# Tuning a nanobody against a Hymenobacter DUF5034 protein

The target was a DUF5034 domain-containing protein from Hymenobacter, and the sequence used may represent just one domain of it. The site lay mostly on β-strands, where aromatic side chains, charged residues and backbone groups were all within reach. The binder was a 122-residue nanobody (VHH). All structures and binding outcomes here were predicted by computer rather than measured.

Target sequence: MKKLWWTLLVLALAPLAAAVEGCAEKYTCNVDSSLALFDVEGLSLTAQQRGQPVAAGESVVAADLRLVLEPQVRYYSQNKGPGTWLPAAVACPPAPMPGYKGTREILDSLVVRCVYAYDASHPAGAVANDLLLQEANSQLLPAVPPRDTQPDLYPLGLRLRQAPAQPGQQQFVVRFRLTNGEFYTARTPVFTLR

Starting nanobody: QVQLAESGGGLVQAGGSLRLSCAASGRSISDYATGWFRQAPGKERDFVAGIESYDGSTYYADSVKGRFTITRDNYKNTLYLQMDSLKPEDTAVYYCKGYRHNEGTRDYTNVWGQGTLVTVSS

Co-folded model of the target and the binder:
């Protein structure tokens, strides 16, 4: 008895859908999908204080330092056809942002190092991920991200969670590695951190 | 900018070896993270191996680990790829790449060589 009710309901709805479509004019929207995907092709790491880039040799208080990690990307398409067909009564949608479908790349590791000694636990060249908080969630920056983590198109803001043991020179170096073995590096200028 | 020129490609039997060279000019190869990529017919360009500029760390694609060795000679300004235990699936055009980020900026440089063909016959 339930199957008969479902069968009758489906038949009753089908004529209405056909009638609506039969009245609409059709046209093709030229939605450019040639840039739907992205791959990482570079990396930047900038140091900022109060929204301004930190110059080489500049003195920065650790609590005011912001590191900005940004993947640099190439946009591309994968086997996208021509634009979307739409009824004439529907305006074309706005063009999507480049890279809106994301990336096929998987992040293997994201390691930040301090070039100069930071404190007793962080000698020169030490991994500094445990000194860095992500601005968006206040979590430490994991050197080994969760499985199947993809590169993000948007910049990553980072802050130091503690001051250095003593004022001195500092430079941060980041290595961004993909599961295919590919890697990218970036570094800040050398500045004075206090 | 650095300029890169590959050499050493050719035809080799499966199980054989080849050594590729990438001569750099214009700038020191030590200023760049350098590596090898390959492109088989009808496929995308794939990473093979790379060397980090600042600490000399090496990285390999899983498909070549234990068979290929990347080295860098800063005196000769040359990157090498020693390819041992070659397989027909290693057949590709091999490209040398140099990568450098300009400190404190969003700017970066990618430089590619013109490629050298490696053909592995069964």
């Amino acid at each position: 008895m339930k199957k008969l009710w479902w069968t009758l309901l489906v038949l009753a709805l089908a004529p209405l859908a056909a009638a609506v479509e039969g009245c609409a004019e059709k046209y093709t929207c030229n939605v450019d999908s040639s840039l739907a995907l992205f791959d990482v092709e570079g990396l930047s790491l900038t140091a900022q204080q109060r929204g301004q880039p930190v110059a080489a040799g500049e003195s920065v208080v650790a609590a005011d330092l912001r590191l900005v990690l940004e993947p640099q990307v190439r946009y591309y398409s994968q086997n996208k056809g021509p634009g979307t067909w739409l009824p004439a009564a529907v305006a074309c949608p706005p063009a999507p942002m480049p890279g809106y479908k994301g990336t096929r790349e998987i992040l293997d590791s994201l390691v930040v190092r301090c070039v100069y000694a930071y404190d007793a636990s962080h000698p020169a060249g030490a991994v500094a991920n445990d000194l860095l908080l992500q601005e968006a969630n206040s979590q430490l920056l994991p050197a080994v991200p969760p499985r199947d983590t993809q590169p993000d198109l948007y910049p990553l803001g980072l802050r130091l969670r503690q001051a250095p043991a003593q004022p001195g020179q500092q430079q941060f170096v980041v290595r961004f590695r993909l599961t295919n073995g590919e890697f990218y590096t970036a570094r800040t200028p050398v500045f004075t951190l206090r | 900018q650095v300029q890169l020129a590959e050499s050493g490609g050719g035809l080799v039997q499966a199980g054989g070896s080849l050594r590729l060279s990438c001569a750099a000019s214009g700038r020191s190869i030590s200023d760049y993270a350098t590596g090898w990529f390959r492109q088989a017919p009808g496929k995308e360009r794939d990473f093979v191996a790379g060397i980090e500029s600042y600490d000399g760390s090496t990285y390999y694609a899983d498909s070549v680990k234990g068979r290929f060795t990347i080295t860098r000679d800063n005196y000769k300004n040359t990157l090498y790829l020693q390819m041992d235990s070659l397989k027909p699936e290693d057949t590709a055009v091999y490209y040398c790449k140099g990568y450098r980020h300009n400190e404190g900026t969003r700017d970066y440089t990618n430089v590619w060589g013109q490629g050298t063909l490696v053909t592995v016959s069964s």

Residues are numbered sequentially along each chain, not by an antibody scheme. In the starting model, the binder's CDR2 faced the target's Arg175, Phe183 and Thr185, while CDR3 lay across target residues 41–44 and 184–188. Each mutant was compared with the parent sequence, meaning the best design up to that point.

## 1. N102P

Let's talk about N102P, which was predicted to hurt binding. Neither asparagine nor proline made lasting contact with the target from this CDR3 position. Elsewhere, however, the binder's Asp55 lost its salt bridge to the target's Arg175, and the binder's Tyr99 lost its hydrogen bond to the backbone of Thr185. Proline restricts backbone geometry, so it may have shifted the loop. The parent sequence was kept.

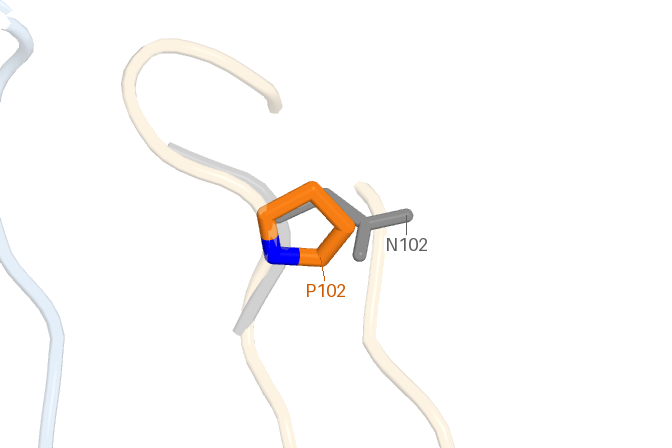
N102P, with no target residue near enough to draw; close-ups show the old side chain in gray, the new in orange and target residues in blue. Dashes in these pictures mark polar contacts in a single prediction; only those that persist from model to model count as bonds in the text.

## 2. Y99W

Carrying Y99W, the binder was predicted to attach far more firmly. In CDR3, Tyr99 had rested against the target's Gly42 and Tyr184 and hydrogen-bonded to the backbone of Leu43 and Thr185. Tryptophan instead lay against both Phe183 and Tyr184 and bonded to the Phe183 backbone.

Nearby, the binder's Tyr108 exchanged contact with the target's Glu41 for Leu43 and Tyr184, and the binder's Arg106 gained a backbone hydrogen bond with Gln72. The broad indole ring probably suited this aromatic patch and helped the loop settle. This mutant became the parent sequence.

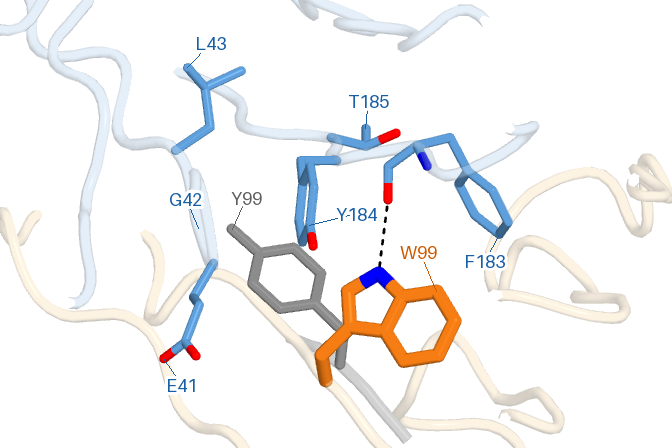
Y99W among the target's Gly42, Leu43, Phe183, Tyr184 and Thr185.

## 3. Y54F and E103S

When Y54F and E103S were modeled together, the complex was essentially unaffected. In CDR2, phenylalanine kept Tyr54's contacts with the target's Val173, Arg175 and Thr185, but lost the hydrogen bond to Arg175. In CDR3, Glu103 had leaned on the target's Arg187, whereas serine bonded to the backbone of Arg187 and Thr188. The changes may have offset each other, or both may have mattered little. Neither was kept.

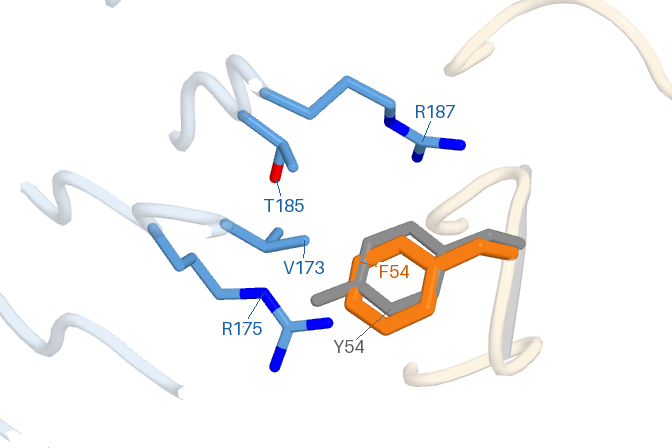
Y54F beside the target's Val173, Arg175 and Thr185.

## 4. A33D and Y108F

The complex bearing A33D and Y108F was predicted to be tighter than that of the parent sequence. In CDR1, aspartate preserved Ala33's contact with the target's Phe183 and added a hydrogen bond to Thr185. In CDR3, Phe108 retained the tyrosine's contacts with the target's Gly42, Leu43, Gln72 and Tyr184, and also reached Glu41.

Elsewhere in the binder, Glu103 gained contact with Thr188, Glu52 lost its hydrogen bond to Thr185, and Tyr54 left Val173. A new polar partner for Thr185 and a snugger ring could both have helped, but this mutant could not separate them. Both changes joined Y99W in the parent sequence.

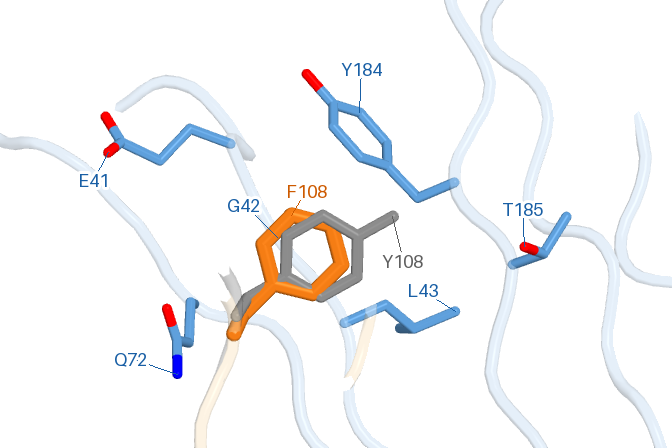
Y108F near the target's Glu41, Gly42, Leu43, Gln72 and Tyr184.

## 5. T105S

The T105S change made no real difference to predicted binding. Threonine and serine alike only grazed the target's Ser44 and Thr46 from CDR3, so the missing methyl group probably had little to do. Thr105 stayed.

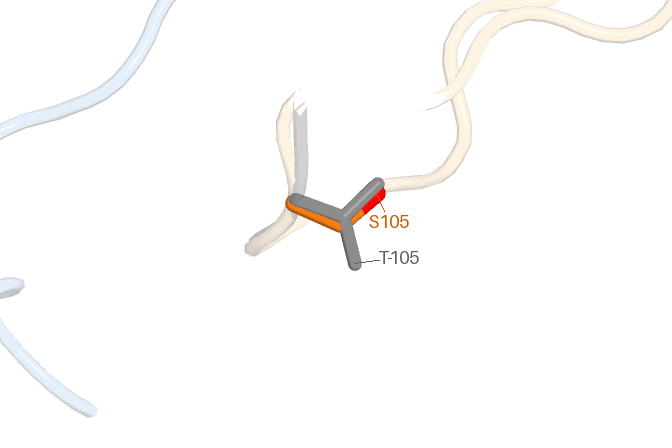
T105S, with no target residue close enough to be drawn.

## 6. D33H

With D33H, the binder was expected to hold the target less firmly. Histidine still touched the target's Phe183 but lacked aspartate's hydrogen bond to Thr185. New contacts elsewhere did not compensate: the binder's Tyr54 met Thr185 and Arg187, and its Glu103 formed a salt bridge with Arg187. This suggested that a compact hydrogen-bond acceptor suited position 33, and Asp33 was retained.

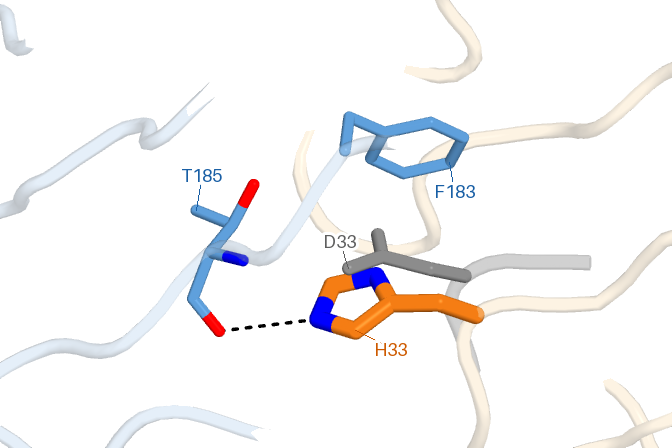
D33H next to the target's Phe183 and Thr185.

## 7. Y59F

Modeling Y59F left the complex about as stable as before. The CDR2 ring remained against the target's Arg175, Arg177 and Phe183, losing only its hydrogen bond to Arg175. The hydroxyl therefore seemed dispensable, but removing it brought no advantage, and Tyr59 stayed.

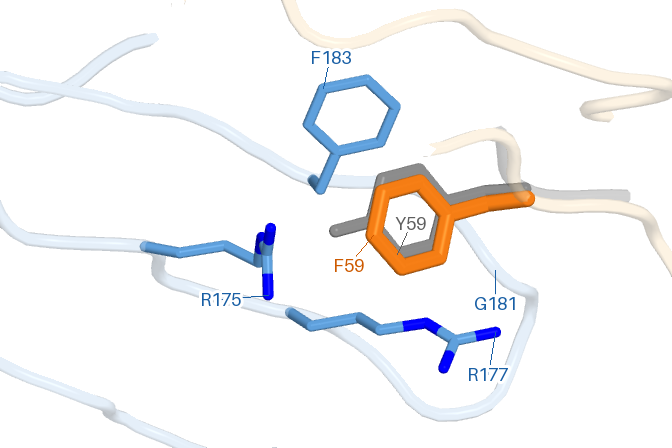
Y59F against the target's Arg175, Arg177 and Phe183.

## 8. Y54L and H101Q

The complex with Y54L and H101Q was likely no different in strength from the parent's. By now the binder's Tyr54 only brushed the target's Arg187, as did leucine. In CDR3, His101 had rested on the target's Ser44, Leu45 and Ala186 while bonding to the Arg187 backbone. Glutamine kept most of this, trading its packing on Leu45 for a hydrogen bond to that residue's backbone, and the binder's Glu103 slipped off Thr188. Glutamine's amide plausibly stood in for histidine's polar ring. Neither change was adopted.

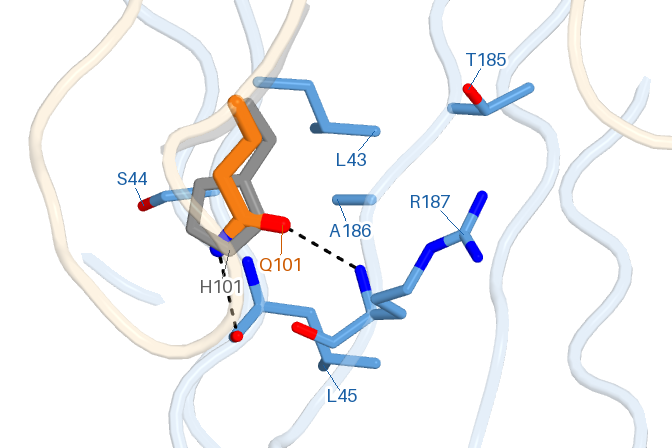
H101Q by the target's Ser44, Leu45, Ala186 and Arg187.

## 9. F108L

Next came F108L, which neither helped nor hurt predicted binding. Leucine kept the ring's contacts with the target's Gly42, Leu43 and Gln72, gave up Glu41 and Tyr184, and picked up Ser44. The binder's Asn110 also lost its hydrogen bond to the Glu41 backbone. An aromatic ring was apparently not required here, though Phe108 remained in the parent sequence.

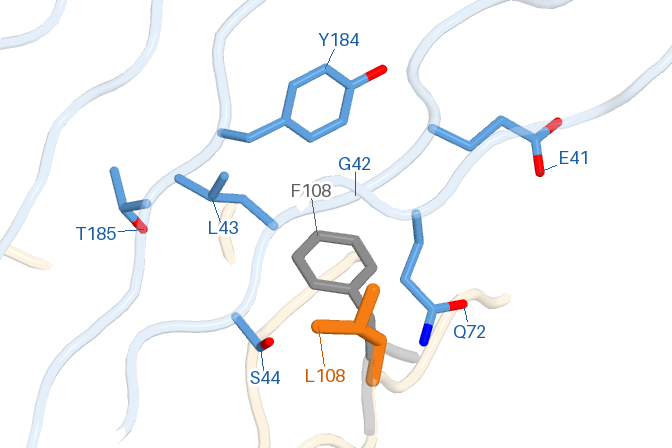
F108L amid the target's Glu41, Gly42, Leu43, Ser44, Gln72 and Tyr184.

## 10. Y54G

Bearing Y54G, the binder was predicted to attach with about equal firmness. Tyrosine had only skimmed the target's Arg187, and glycine made no lasting contact. Since the entire side chain could go, it probably contributed little in this parent. The change was not carried forward.

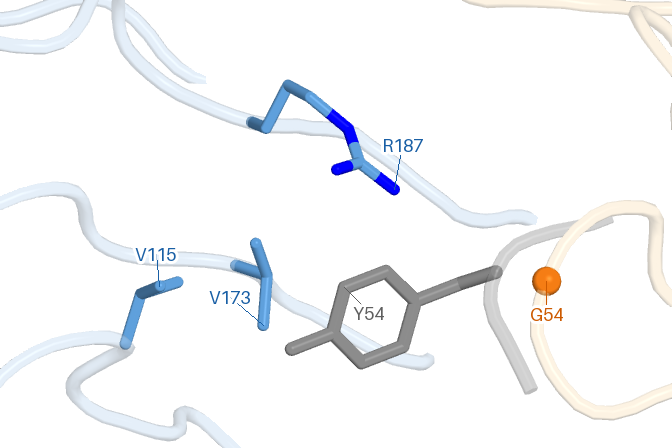
Y54G near the target's Val115, Val173 and Arg187.

## 11. Y54M and F108H

When Y54M and F108H were modeled, the complex held about as well as before. Methionine reached the target's Val173 and Thr185, where tyrosine had only brushed Arg187. His108 kept contact with the target's Gly42 and Gln72, lost Tyr184, and replaced packing on Glu41 and Leu43 with hydrogen bonds to their backbones. The binder's Glu103 also gained a salt bridge with Arg187. These new contacts brought no net benefit, perhaps because burying polar groups costs them their bonds to water. The parent sequence stood.

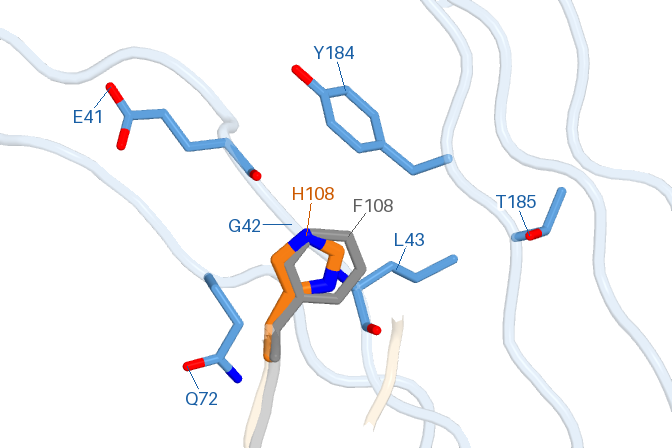
F108H alongside the target's Glu41, Gly42, Leu43, Gln72 and Tyr184.

## 12. D33L and G50R

The complex bearing D33L and G50R was predicted to be far looser, and the binder could not be placed reliably. In the parent, Asp33 had touched the target's Phe183 and bonded to Thr185, while Gly50 in CDR2 sat just at the edge of Phe183. Leucine could not supply that hydrogen bond, and arginine may have been too bulky for glycine's space. Either or both could have been responsible, and both were discarded.

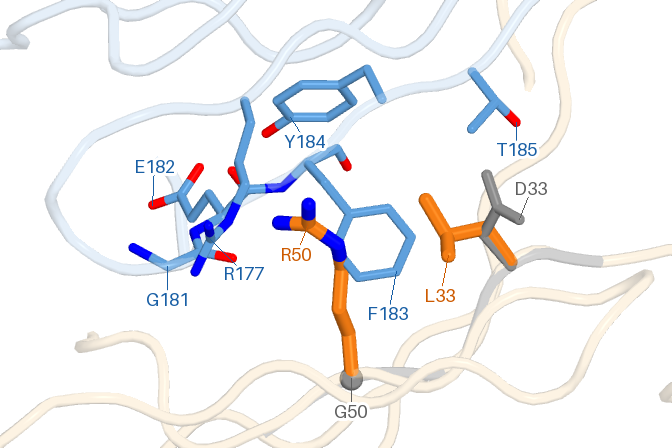
D33L and G50R laid onto the parent's pose, near the target's Arg177, Glu182, Phe183 and Thr185.

## 13. D55S

Consider D55S, which left predicted binding much the same. In CDR2, Asp55 had formed a salt bridge with the target's Arg175, whereas serine made no persistent contact. The binder's Glu52 also paired with that arginine, which may have made Asp55 redundant. The change was not kept.

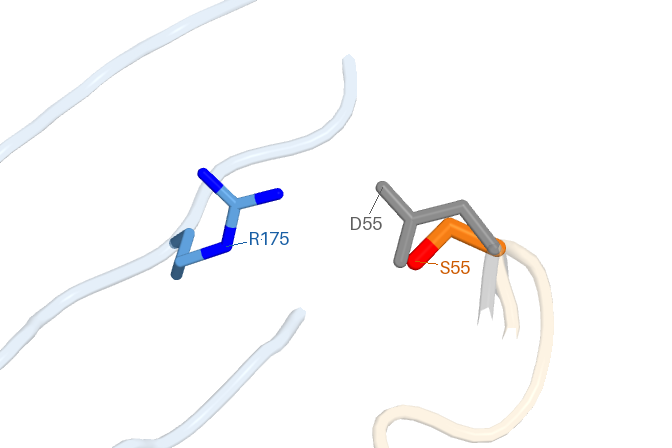
D55S opposite the target's Arg175.

## 14. E52L and S53R

With E52L and S53R, the binder was expected to attach far less firmly, and no dependable binding arrangement emerged. In CDR2, Glu52 had formed a salt bridge with the target's Arg175 and lain against Phe183 and Thr185, while Ser53 had no regular partner. The pair removed a negative charge and added a positive one near the target's arginines. That mismatch was a plausible cause, although neither change was tested alone. The parent sequence was retained.

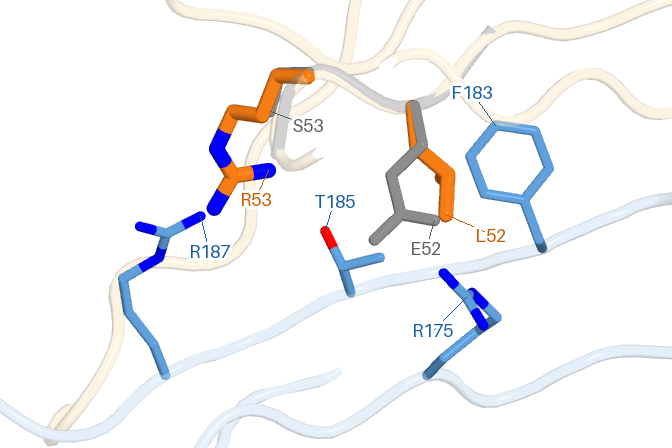
E52L and S53R overlaid on the parent's pose, with the target's Arg175, Phe183, Thr185 and Arg187.

## 15. E52R and Y54D

When E52R and Y54D were modeled, the complex was greatly destabilized, with no trustworthy pose. Arginine replaced the binder's Glu52, putting a like charge where the target's Arg175 had had a salt-bridge partner. Aspartate replaced Tyr54, which had scarcely reached Arg187. Position 54 had tolerated other residues, making E52R the likelier cause, though aspartate there was never tested separately. Both changes were dropped.

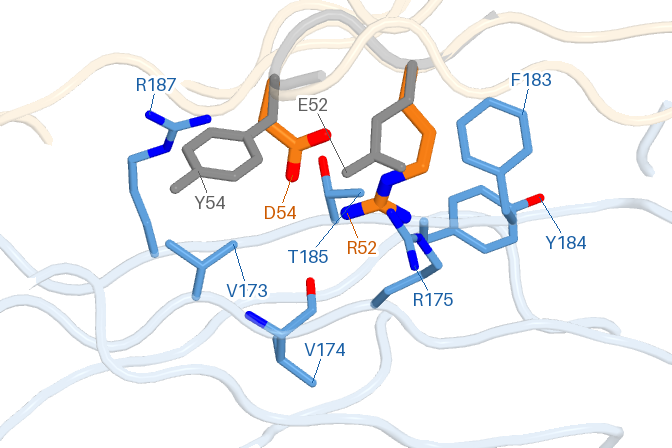
E52R and Y54D superimposed on the parent's pose, near the target's Val173, Arg175, Phe183, Thr185 and Arg187.

## The final design

The best design was mutant 4, carrying A33D, Y99W and Y108F. It was predicted to bind far better than the starting nanobody, with a confidently modeled interface.

Final sequence: QVQLAESGGGLVQAGGSLRLSCAASGRSISDYDTGWFRQAPGKERDFVAGIESYDGSTYYADSVKGRFTITRDNYKNTLYLQMDSLKPEDTAVYYCKGWRHNEGTRDFTNVWGQGTLVTVSS

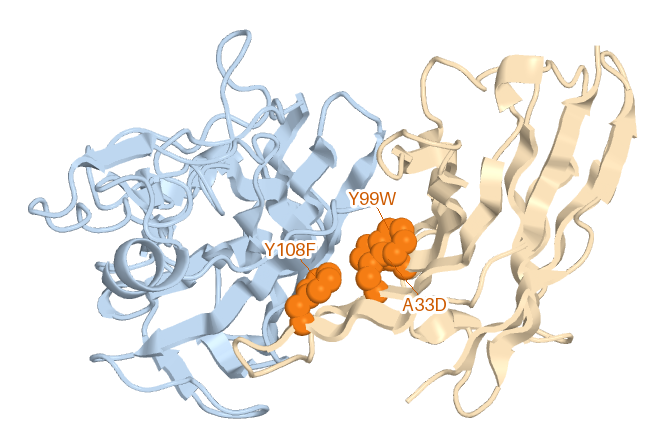
The final complex, with the target in pale blue, the binder in pale orange and the side chains that differ from the start as orange spheres.

## What this target wanted from a binder

The predictions favored a large aromatic side chain at binder position 99, with tryptophan covering the target's Phe183 and Tyr184. They also favored a compact acceptor, Asp33, facing the target's Thr185. Keeping the acidic Glu52 opposite Arg175 looked prudent, although it was only ever replaced alongside another change.

Around this core, the binder's Tyr59 lay on the target's Arg175, Arg177 and Phe183, His101 bonded to the Arg187 backbone, and Phe108 covered residues 41–43. Phenylalanine served at 59 and leucine at 108, as did glutamine at 101 and histidine at 108 in paired changes. Binder positions 54, 55 and 105 appeared forgiving. The framework's Phe37 and Phe47 on the target's Glu182, and Arg106's salt bridge with Glu70, were never tested.

The predictions argued against proline at binder position 102, histidine at 33, and the pairs that put arginine at 50, 52 or 53, near the target's Phe183 and Arg175. Extra hydrogen bonds or salt bridges did not by themselves ensure tighter predicted binding.